The target is a PqqD family protein from Sphingomonas, and the sequence used here may be a single domain of it. The binding site spans helical surfaces, a short strand and a loop, mixing hydrophobic patches with charged side chains.

Target sequence: MTDTLWQRTDKWVGTEVEDSFVMINLETGTYLTLNATANAVWDVLETPQTQDAVEAALLARFDVMPTDCTTAVTSLLAKMHDMKIAGPV

The binder is a nanobody (VHH), whose binding loops are CDR1, CDR2 and CDR3.

Starting design: QVQLVETGGGLVQPGGSLRLSCTASGFTYKLYLDHWVRQAPGKGLEWLSSIGSYQRRTSYADSVKGRFTISRDNAKNTLYLQMNSLQPDDTAVYFCAREPLFDDLESTIYWGQGTQVTVSS

Predicted complex (target, then binder):
């Protein structure tokens, strides 16, 4: 099992707008509003991180059990990769 | 079909208490953050309190801290707001809301239809 490092890409930029976190894709102009958990993952991935490190950060912040956190983070990272928001480095 | 239904509103005298209930149905995900929010006549929405799925984390707006208590009964899939020391300024429509966590990237909030609370002599 490899210790894959994940990091957010430079294809999206984000900022807080009226208590929401809004991201814009710099190539397409598409935007989306991150929910609280996706925002937390985005913040953690400012620097390269393993999935275990992402999970640890979310467990400290959110009311979630470890096994549910692993399942959810696996899915979130895959979705972020598909949208070019984050990826393996 | 997901649904949130509030009950327990009504007329109460100043200094009185009420317990609001919000019953959830049709939700398939397990991780969420539940909220109580109110809207006073002619005002915007005011967030009051939040609680997580496992009831380990709660938070309150300063305006209700010490008077209102959020709780839940997971066996009944029901969210509660115990409101004590009610004053006329607490008169509002009270809504429950559910924010799924870890379900997707984008923000989605589900709302109930609200229940009226009136504090008056």
């Amino acid at each position: 099992m490899t210790d894959t490092l994940w990091q957010r890409t430079d294809k999206w930029v984000g900022t807080e707008v009226e208590d929401s976190f809004v991201m814009i894709n710099l190539e397409t102009g598409t935007y989306l509003t991150l929910n609280a958990t996706a925002n937390a993952v985005w913040d953690v991935l400012e620097t390269p991180q393993t999935q275990d490190a992402v999970e640890a950060a979310l467990l400290a912040r959110f009311d979630v059990m470890p096994t549910d956190c692993t399942t959810a983070v696996t899915s979130l990272l895959a979705k972020m990769h598909d949208m070019k928001i984050a990826g393996p480095v | 079909q997901v649904q949130l239904v509030e009950t327990g509103g009504g007329l109460v005298q100043p200094g009185g208490s009420l317990r609001l209930s919000c019953t959830a149905s049709g939700f398939t995900y397990k991780l969420y953050l539940d909220h109580w929010v109110r809207q006073a006549p002619g005002k915007g929405l005011e967030w009051l309190s939040s609680i997580g799925s496992y009831q380990r984390r709660t938070s309150y707006a300063d305006s209700v801290k010490g008077r209102f208590t959020i709780s839940r009964d997971n066996a009944k899939n029901t969210l509660y707001l115990q409101m004590n020391s009610l004053q006329p300024d607490d008169t509002a429509v009270y809504f429950c809301a559910r924010e799924p966590l870890f379900d997707d990237l984008e923000s989605t909030i589900y709302w109930g239809q609200g229940t009226q609370v009136t504090v008056s002599s």

Residues are numbered sequentially along each chain, not by an antibody scheme. All structures and binding effects here are computed, and only experiments could confirm them.

What happens when R57E reverses a charge in the binder's CDR2? The design scores below the start, which is kept. R57 hydrogen bonds to the backbone of target A60 and lies against R61, F62 and D63, while the glutamate version has no reliable modelled placement. A shorter, negative side chain probably suits the neighborhood of the acidic D63 poorly.

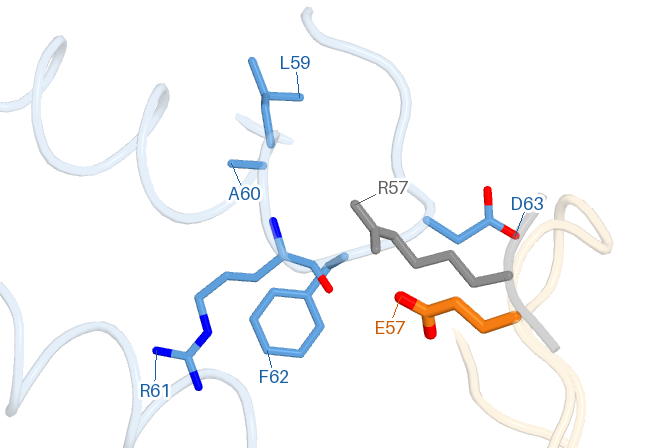
Close-up of R57E, with the old side chain in gray, the new one in orange and target residues L59 to D63 in blue. Here and below, any dashes link polar atoms that lie close in one sampled model; the text counts only contacts that most of the models share.

How does the starting design respond to L101R in CDR3? The result is a predicted loss, so leucine stays. L101 rests against target T37, on a helix, and the arginine version cannot be placed with confidence. This spot may prefer a compact hydrophobic group to a long, charged one.

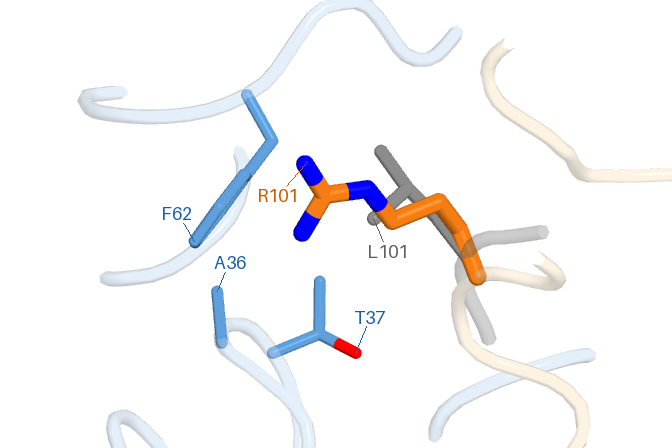
L101R beside target A36, T37 and F62.

Does it matter if E106D shortens an acidic side chain in CDR3? This edit is predicted to impair binding and is dropped. E106 contacts target L32 on the strand, and its backbone hydrogen bonds to N35. Aspartate keeps the charge but may lack the reach toward L32, though the new complex is too uncertain to show this.

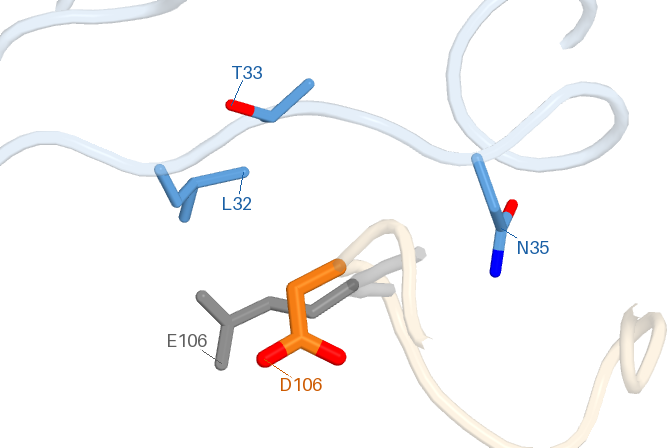
E106D with target L32, T33 and N35.

What does a proline do next door, as L105P? The design scores about level with the start, which remains the best design so far. Both residues form a backbone-to-backbone hydrogen bond with target N35 and touch K79 and M80, and proline trades A38 for L76 and M83.

Nearby, the backbone of binder D103 gains a hydrogen bond to target K79. However, binder D104 loses its salt bridge to K79, F102 its contact with F62, and E106 its backbone bond to N35. These changes may roughly cancel.

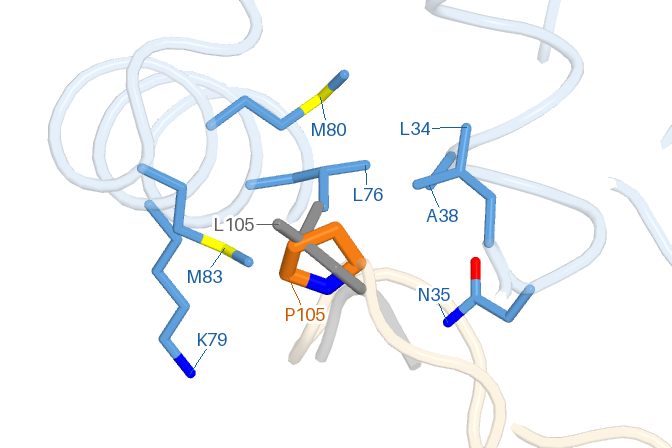
L105P among target N35, A38, L76, K79, M80 and M83.

What if Y54G in CDR2 and F102S in CDR3 are made together? The pair scores below the start and is set aside. Binder Y54 lies along target D63, V64 and M65, hydrogen bonding to D68 and, through its backbone, to D63. Binder F102 sits in a largely hydrophobic patch formed by target T37, L58, F62, V64 and A72.

No dependable arrangement emerges for the edited design. Removing both rings probably sacrifices much buried surface, but the cost of each edit cannot be separated.

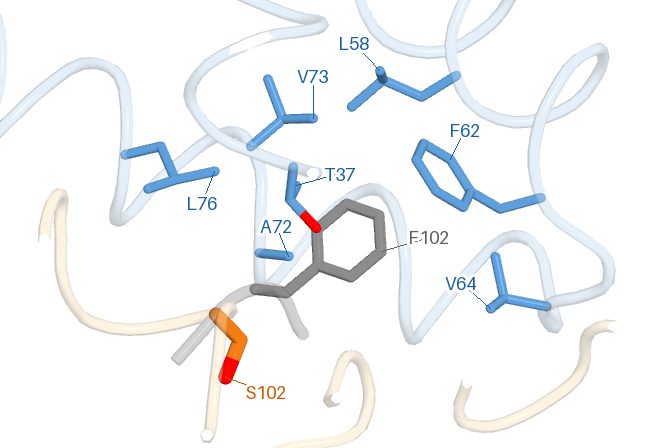
F102S with target T37, L58, F62, V64, A72, V73 and L76.

How does Y54K fare as a single edit? It brings a predicted loss, and tyrosine is retained. Lysine might seem a natural partner for target D63 and D68, yet the design has no well-defined fit to the target. The likely lesson is that a broad ring covering this loop matters more than an opposite charge.

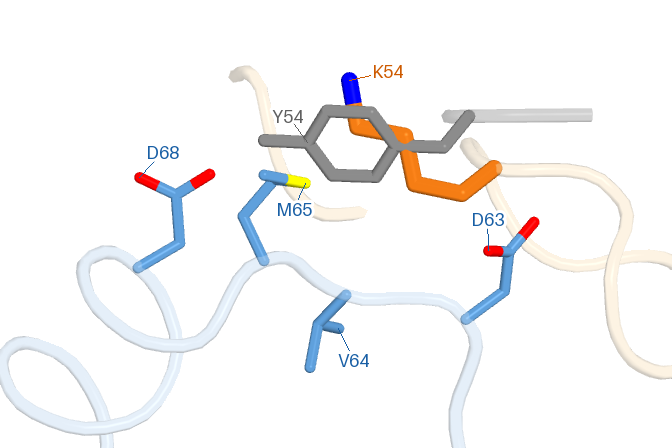
Y54K near target D63, V64, M65 and D68.

What follows from D103P in CDR3? This design scores above the start and becomes the best design so far. D103 has no consistent target contact, and proline only grazes target S75 and L76.

The larger changes are in its neighbors. Binder F102 shifts from target F62 and V64 to the helix residues V73 and L76, binder L101 picks up F62, and binder E106 loses its backbone bond to N35. Proline restricts the backbone and removes a charge, so it may help by shaping how CDR3 presents its hydrophobic side chains.

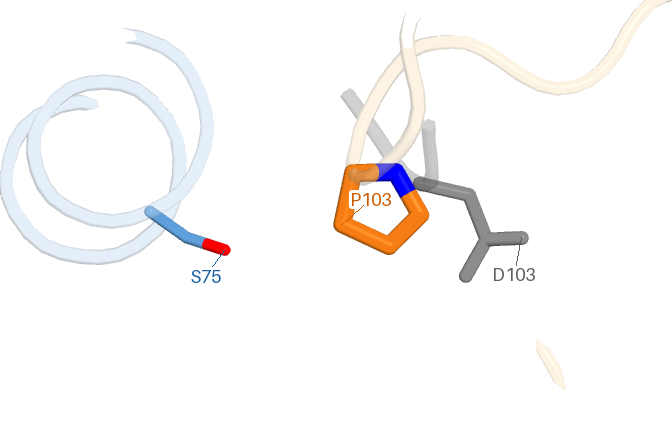
D103P next to target S75.

With P103 carried forward, what is the effect of K30Y in CDR1? Predicted binding is essentially unchanged, and the edit is not kept. K30 forms a salt bridge with target D68, whereas tyrosine finds no lasting partner. Elsewhere, binder F102 exchanges target L76 for V64 and C69, binder L105 gains L32, and binder R57 loses R61 and F62. Either the salt bridge contributes little or these shifts make up for it.

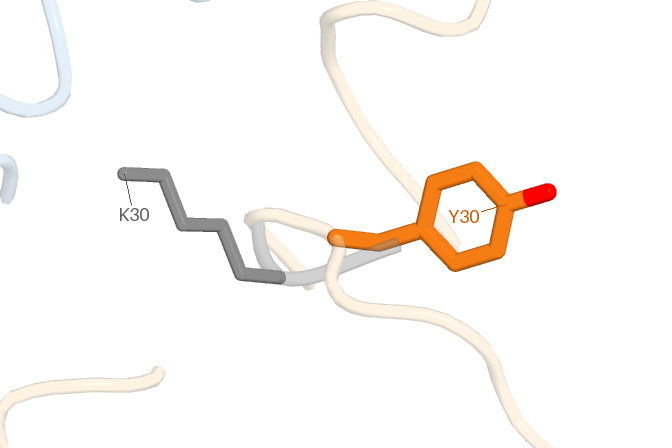
K30Y, with the old binder laid onto the new pose and no target residue close enough to draw.

How does R56Y in CDR2 compare with the best design so far? It gives a large predicted gain and is carried forward with D103P. R56 lies against target D63, forms a salt bridge with it and hydrogen bonds to the backbone of V64. Tyrosine keeps only this position's backbone hydrogen bond to D63.

Around it, binder R57 gives up packing against target R61 and F62 but gains hydrogen bonds to the F62 backbone and, through its own backbone, to D63. Binder Y54 reaches target P66 and loses its bond to D68. The contacts of Y56 alone do not explain the gain, which may come from CDR2 settling differently along the target loop.

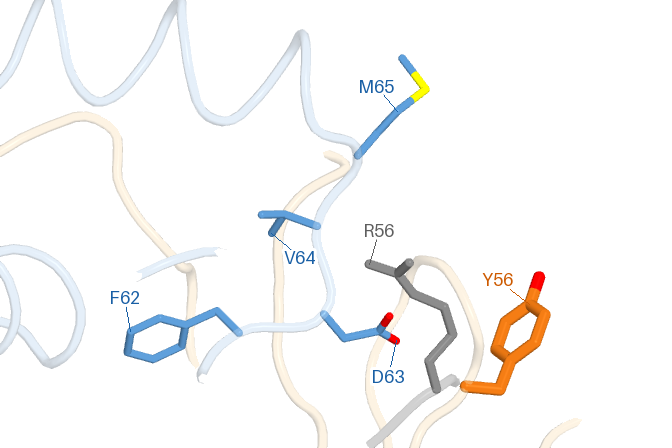
R56Y alongside target F62, D63, V64 and M65.

What happens when L31K adds a positive charge to CDR1? The design scores below the best design so far, so L31 stays. Leucine touches target V64 and D68, while lysine touches only D68 and forms no salt bridge there.

Binder K30 also loses its own salt bridge to D68, and binder E106 a hydrogen bond to the T33 backbone, although F102 and L105 gain some packing. Hydrophobic cover for target V64 seems more useful here than another lysine.

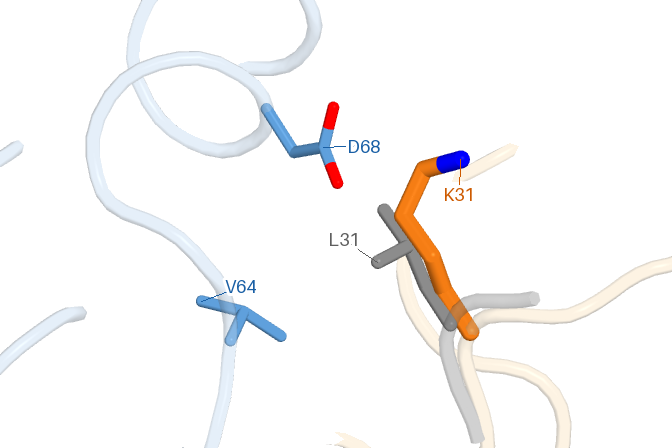
L31K with target V64 and D68.

What about an aromatic ring in CDR3, through E106F? It is predicted to impair binding and is left out. Both side chains lie against target L32 and T33, but only glutamate hydrogen bonds to the T33 backbone. Taken with E106D, this suggests that the position benefits from a polar group with enough reach to meet the strand.

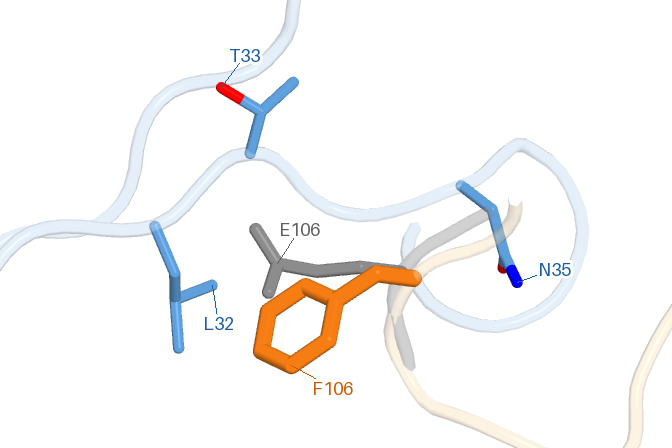
E106F beside target L32, T33 and N35.

Where does L101G in CDR3 leave the design? It scores far below the best design so far, and leucine remains. In this background L101 contacts both target T37 and F62, and the glycine version yields no trustworthy complex. Glycine offers no side chain for that packing and may also make the loop too flexible.

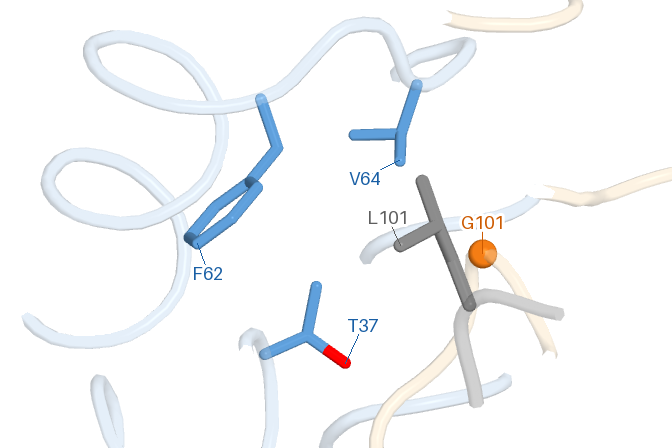
L101G near target T37, F62 and V64.

What comes of combining Y54W in CDR2 with E106H in CDR3? The pair is predicted to improve binding, and both edits join the best design so far. Tryptophan keeps tyrosine's backbone bond to target D63 and covers the same stretch, D63 to P66, with a larger ring. Histidine hydrogen bonds to target T33 but lacks glutamate's packing against L32 and T33.

Binder D104 loses its salt bridge to target K79, and binder L105 loses a hydrogen bond to N35 while keeping the one between their backbones. More aromatic surface or a better-suited polar partner for the strand could be responsible, but neither edit is tested alone.

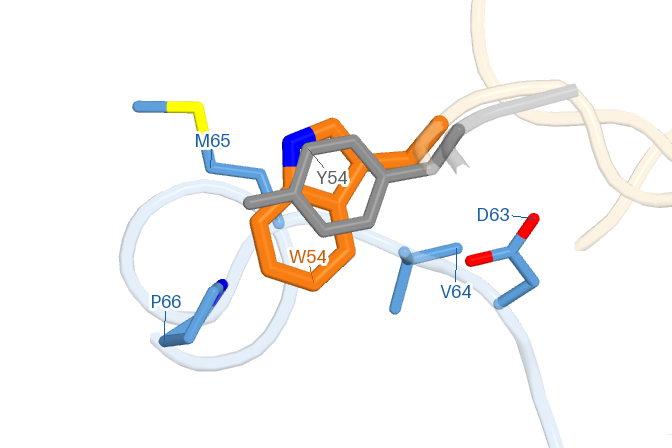
Y54W against target D63, V64, M65 and P66.

How do S53T in CDR2 and S107D in CDR3 perform together? They produce a large predicted loss, and both serines stay. Binder position 53 only brushes target D63 with either residue, and position 107 hydrogen bonds to N35 in both designs. Binder D104 even regains its salt bridge to K79, and L105 its lost bond to N35. The contacts do not explain this result or show which edit is responsible.

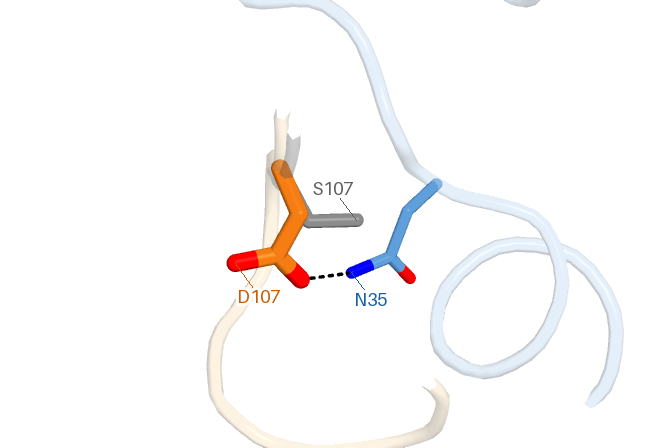
S107D next to target N35.

What if L105T puts a smaller, polar residue in CDR3? This design scores below the best design so far and is not adopted. L105 nestles among target L34, L76, K79, M80 and M83. Threonine preserves the backbone bond to N35 but packs only against A38 and M83. Since proline, which is tolerated in the starting design, reaches most of this patch, nonpolar coverage appears to matter more than leucine's exact shape.

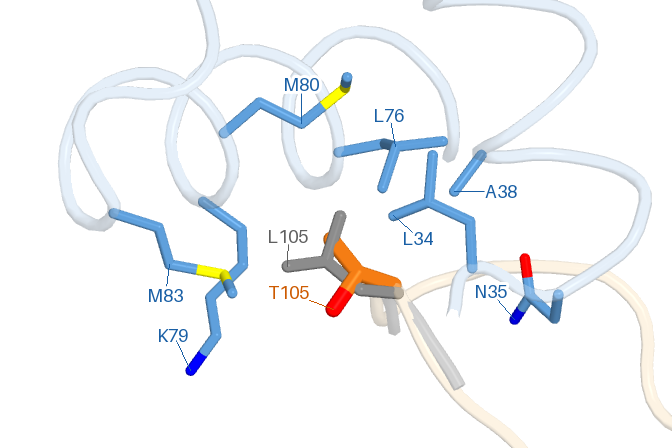
L105T among target L34, N35, A38, L76, K79, M80 and M83.

What results from S53A in CDR2 together with L101K in CDR3? The pair scores far below the best design so far, and neither edit is kept. S53 makes only glancing contact with target D63, while L101 rests on T37 and F62. The edited binder cannot be positioned reliably. Lysine is the likelier cause, given the losses with arginine and glycine at 101, but a contribution from S53A cannot be excluded.

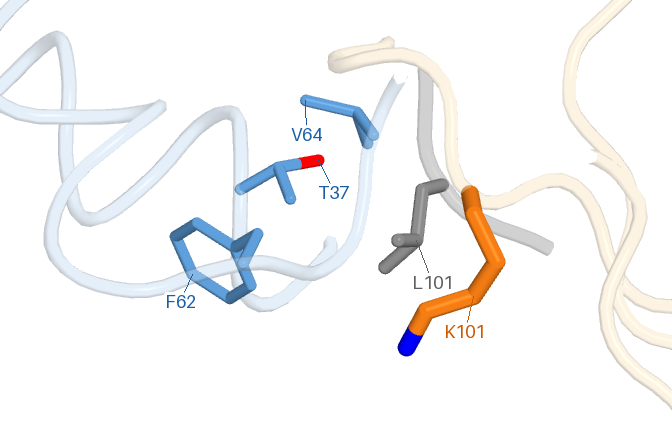
L101K with target T37, F62 and V64.

The best design overall carries Y54W, R56Y, D103P and E106H. It scores far above the start, and its interface is predicted with moderate confidence.

Final design: QVQLVETGGGLVQPGGSLRLSCTASGFTYKLYLDHWVRQAPGKGLEWLSSIGSWQYRTSYADSVKGRFTISRDNAKNTLYLQMNSLQPDDTAVYFCAREPLFPDLHSTIYWGQGTQVTVSS

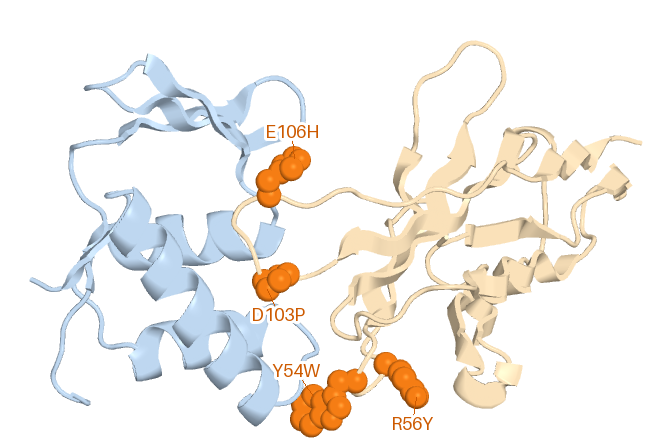
The whole final complex, with the target in pale blue, the binder in pale orange and the side chains that differ from the start as orange spheres.

Along the target loop around D63, the predictions favor a CDR2 that hydrogen bonds through its backbone from positions 54 to 57, with a large aromatic residue at 54, tyrosine over arginine at 56, and arginine at 57. In CDR1 they prefer leucine to lysine at 31, beside target V64, while the salt bridge from binder K30 appears dispensable.

Against the target's helices, they favor a hydrophobic CDR3, with leucine at 101, proline at 103 and a nonpolar residue at 105. Binder F102 packs extensively there, though it is never edited alone. At the strand and the adjoining N35, the favored design uses backbone hydrogen bonds from binder positions 104 and 105, a polar side chain at 106 that reaches target T33, and serine at 107.

The predictions argue against lysine at binder positions 31 or 54, glutamate at 57, a positive charge or glycine at 101, threonine at 105, and aspartate or phenylalanine at 106. They also disfavor pairing S53T with S107D, or stripping the rings from both 54 and 102. Overall, they favor hydrophobic fit and backbone hydrogen bonding over adding charges opposite the target's own.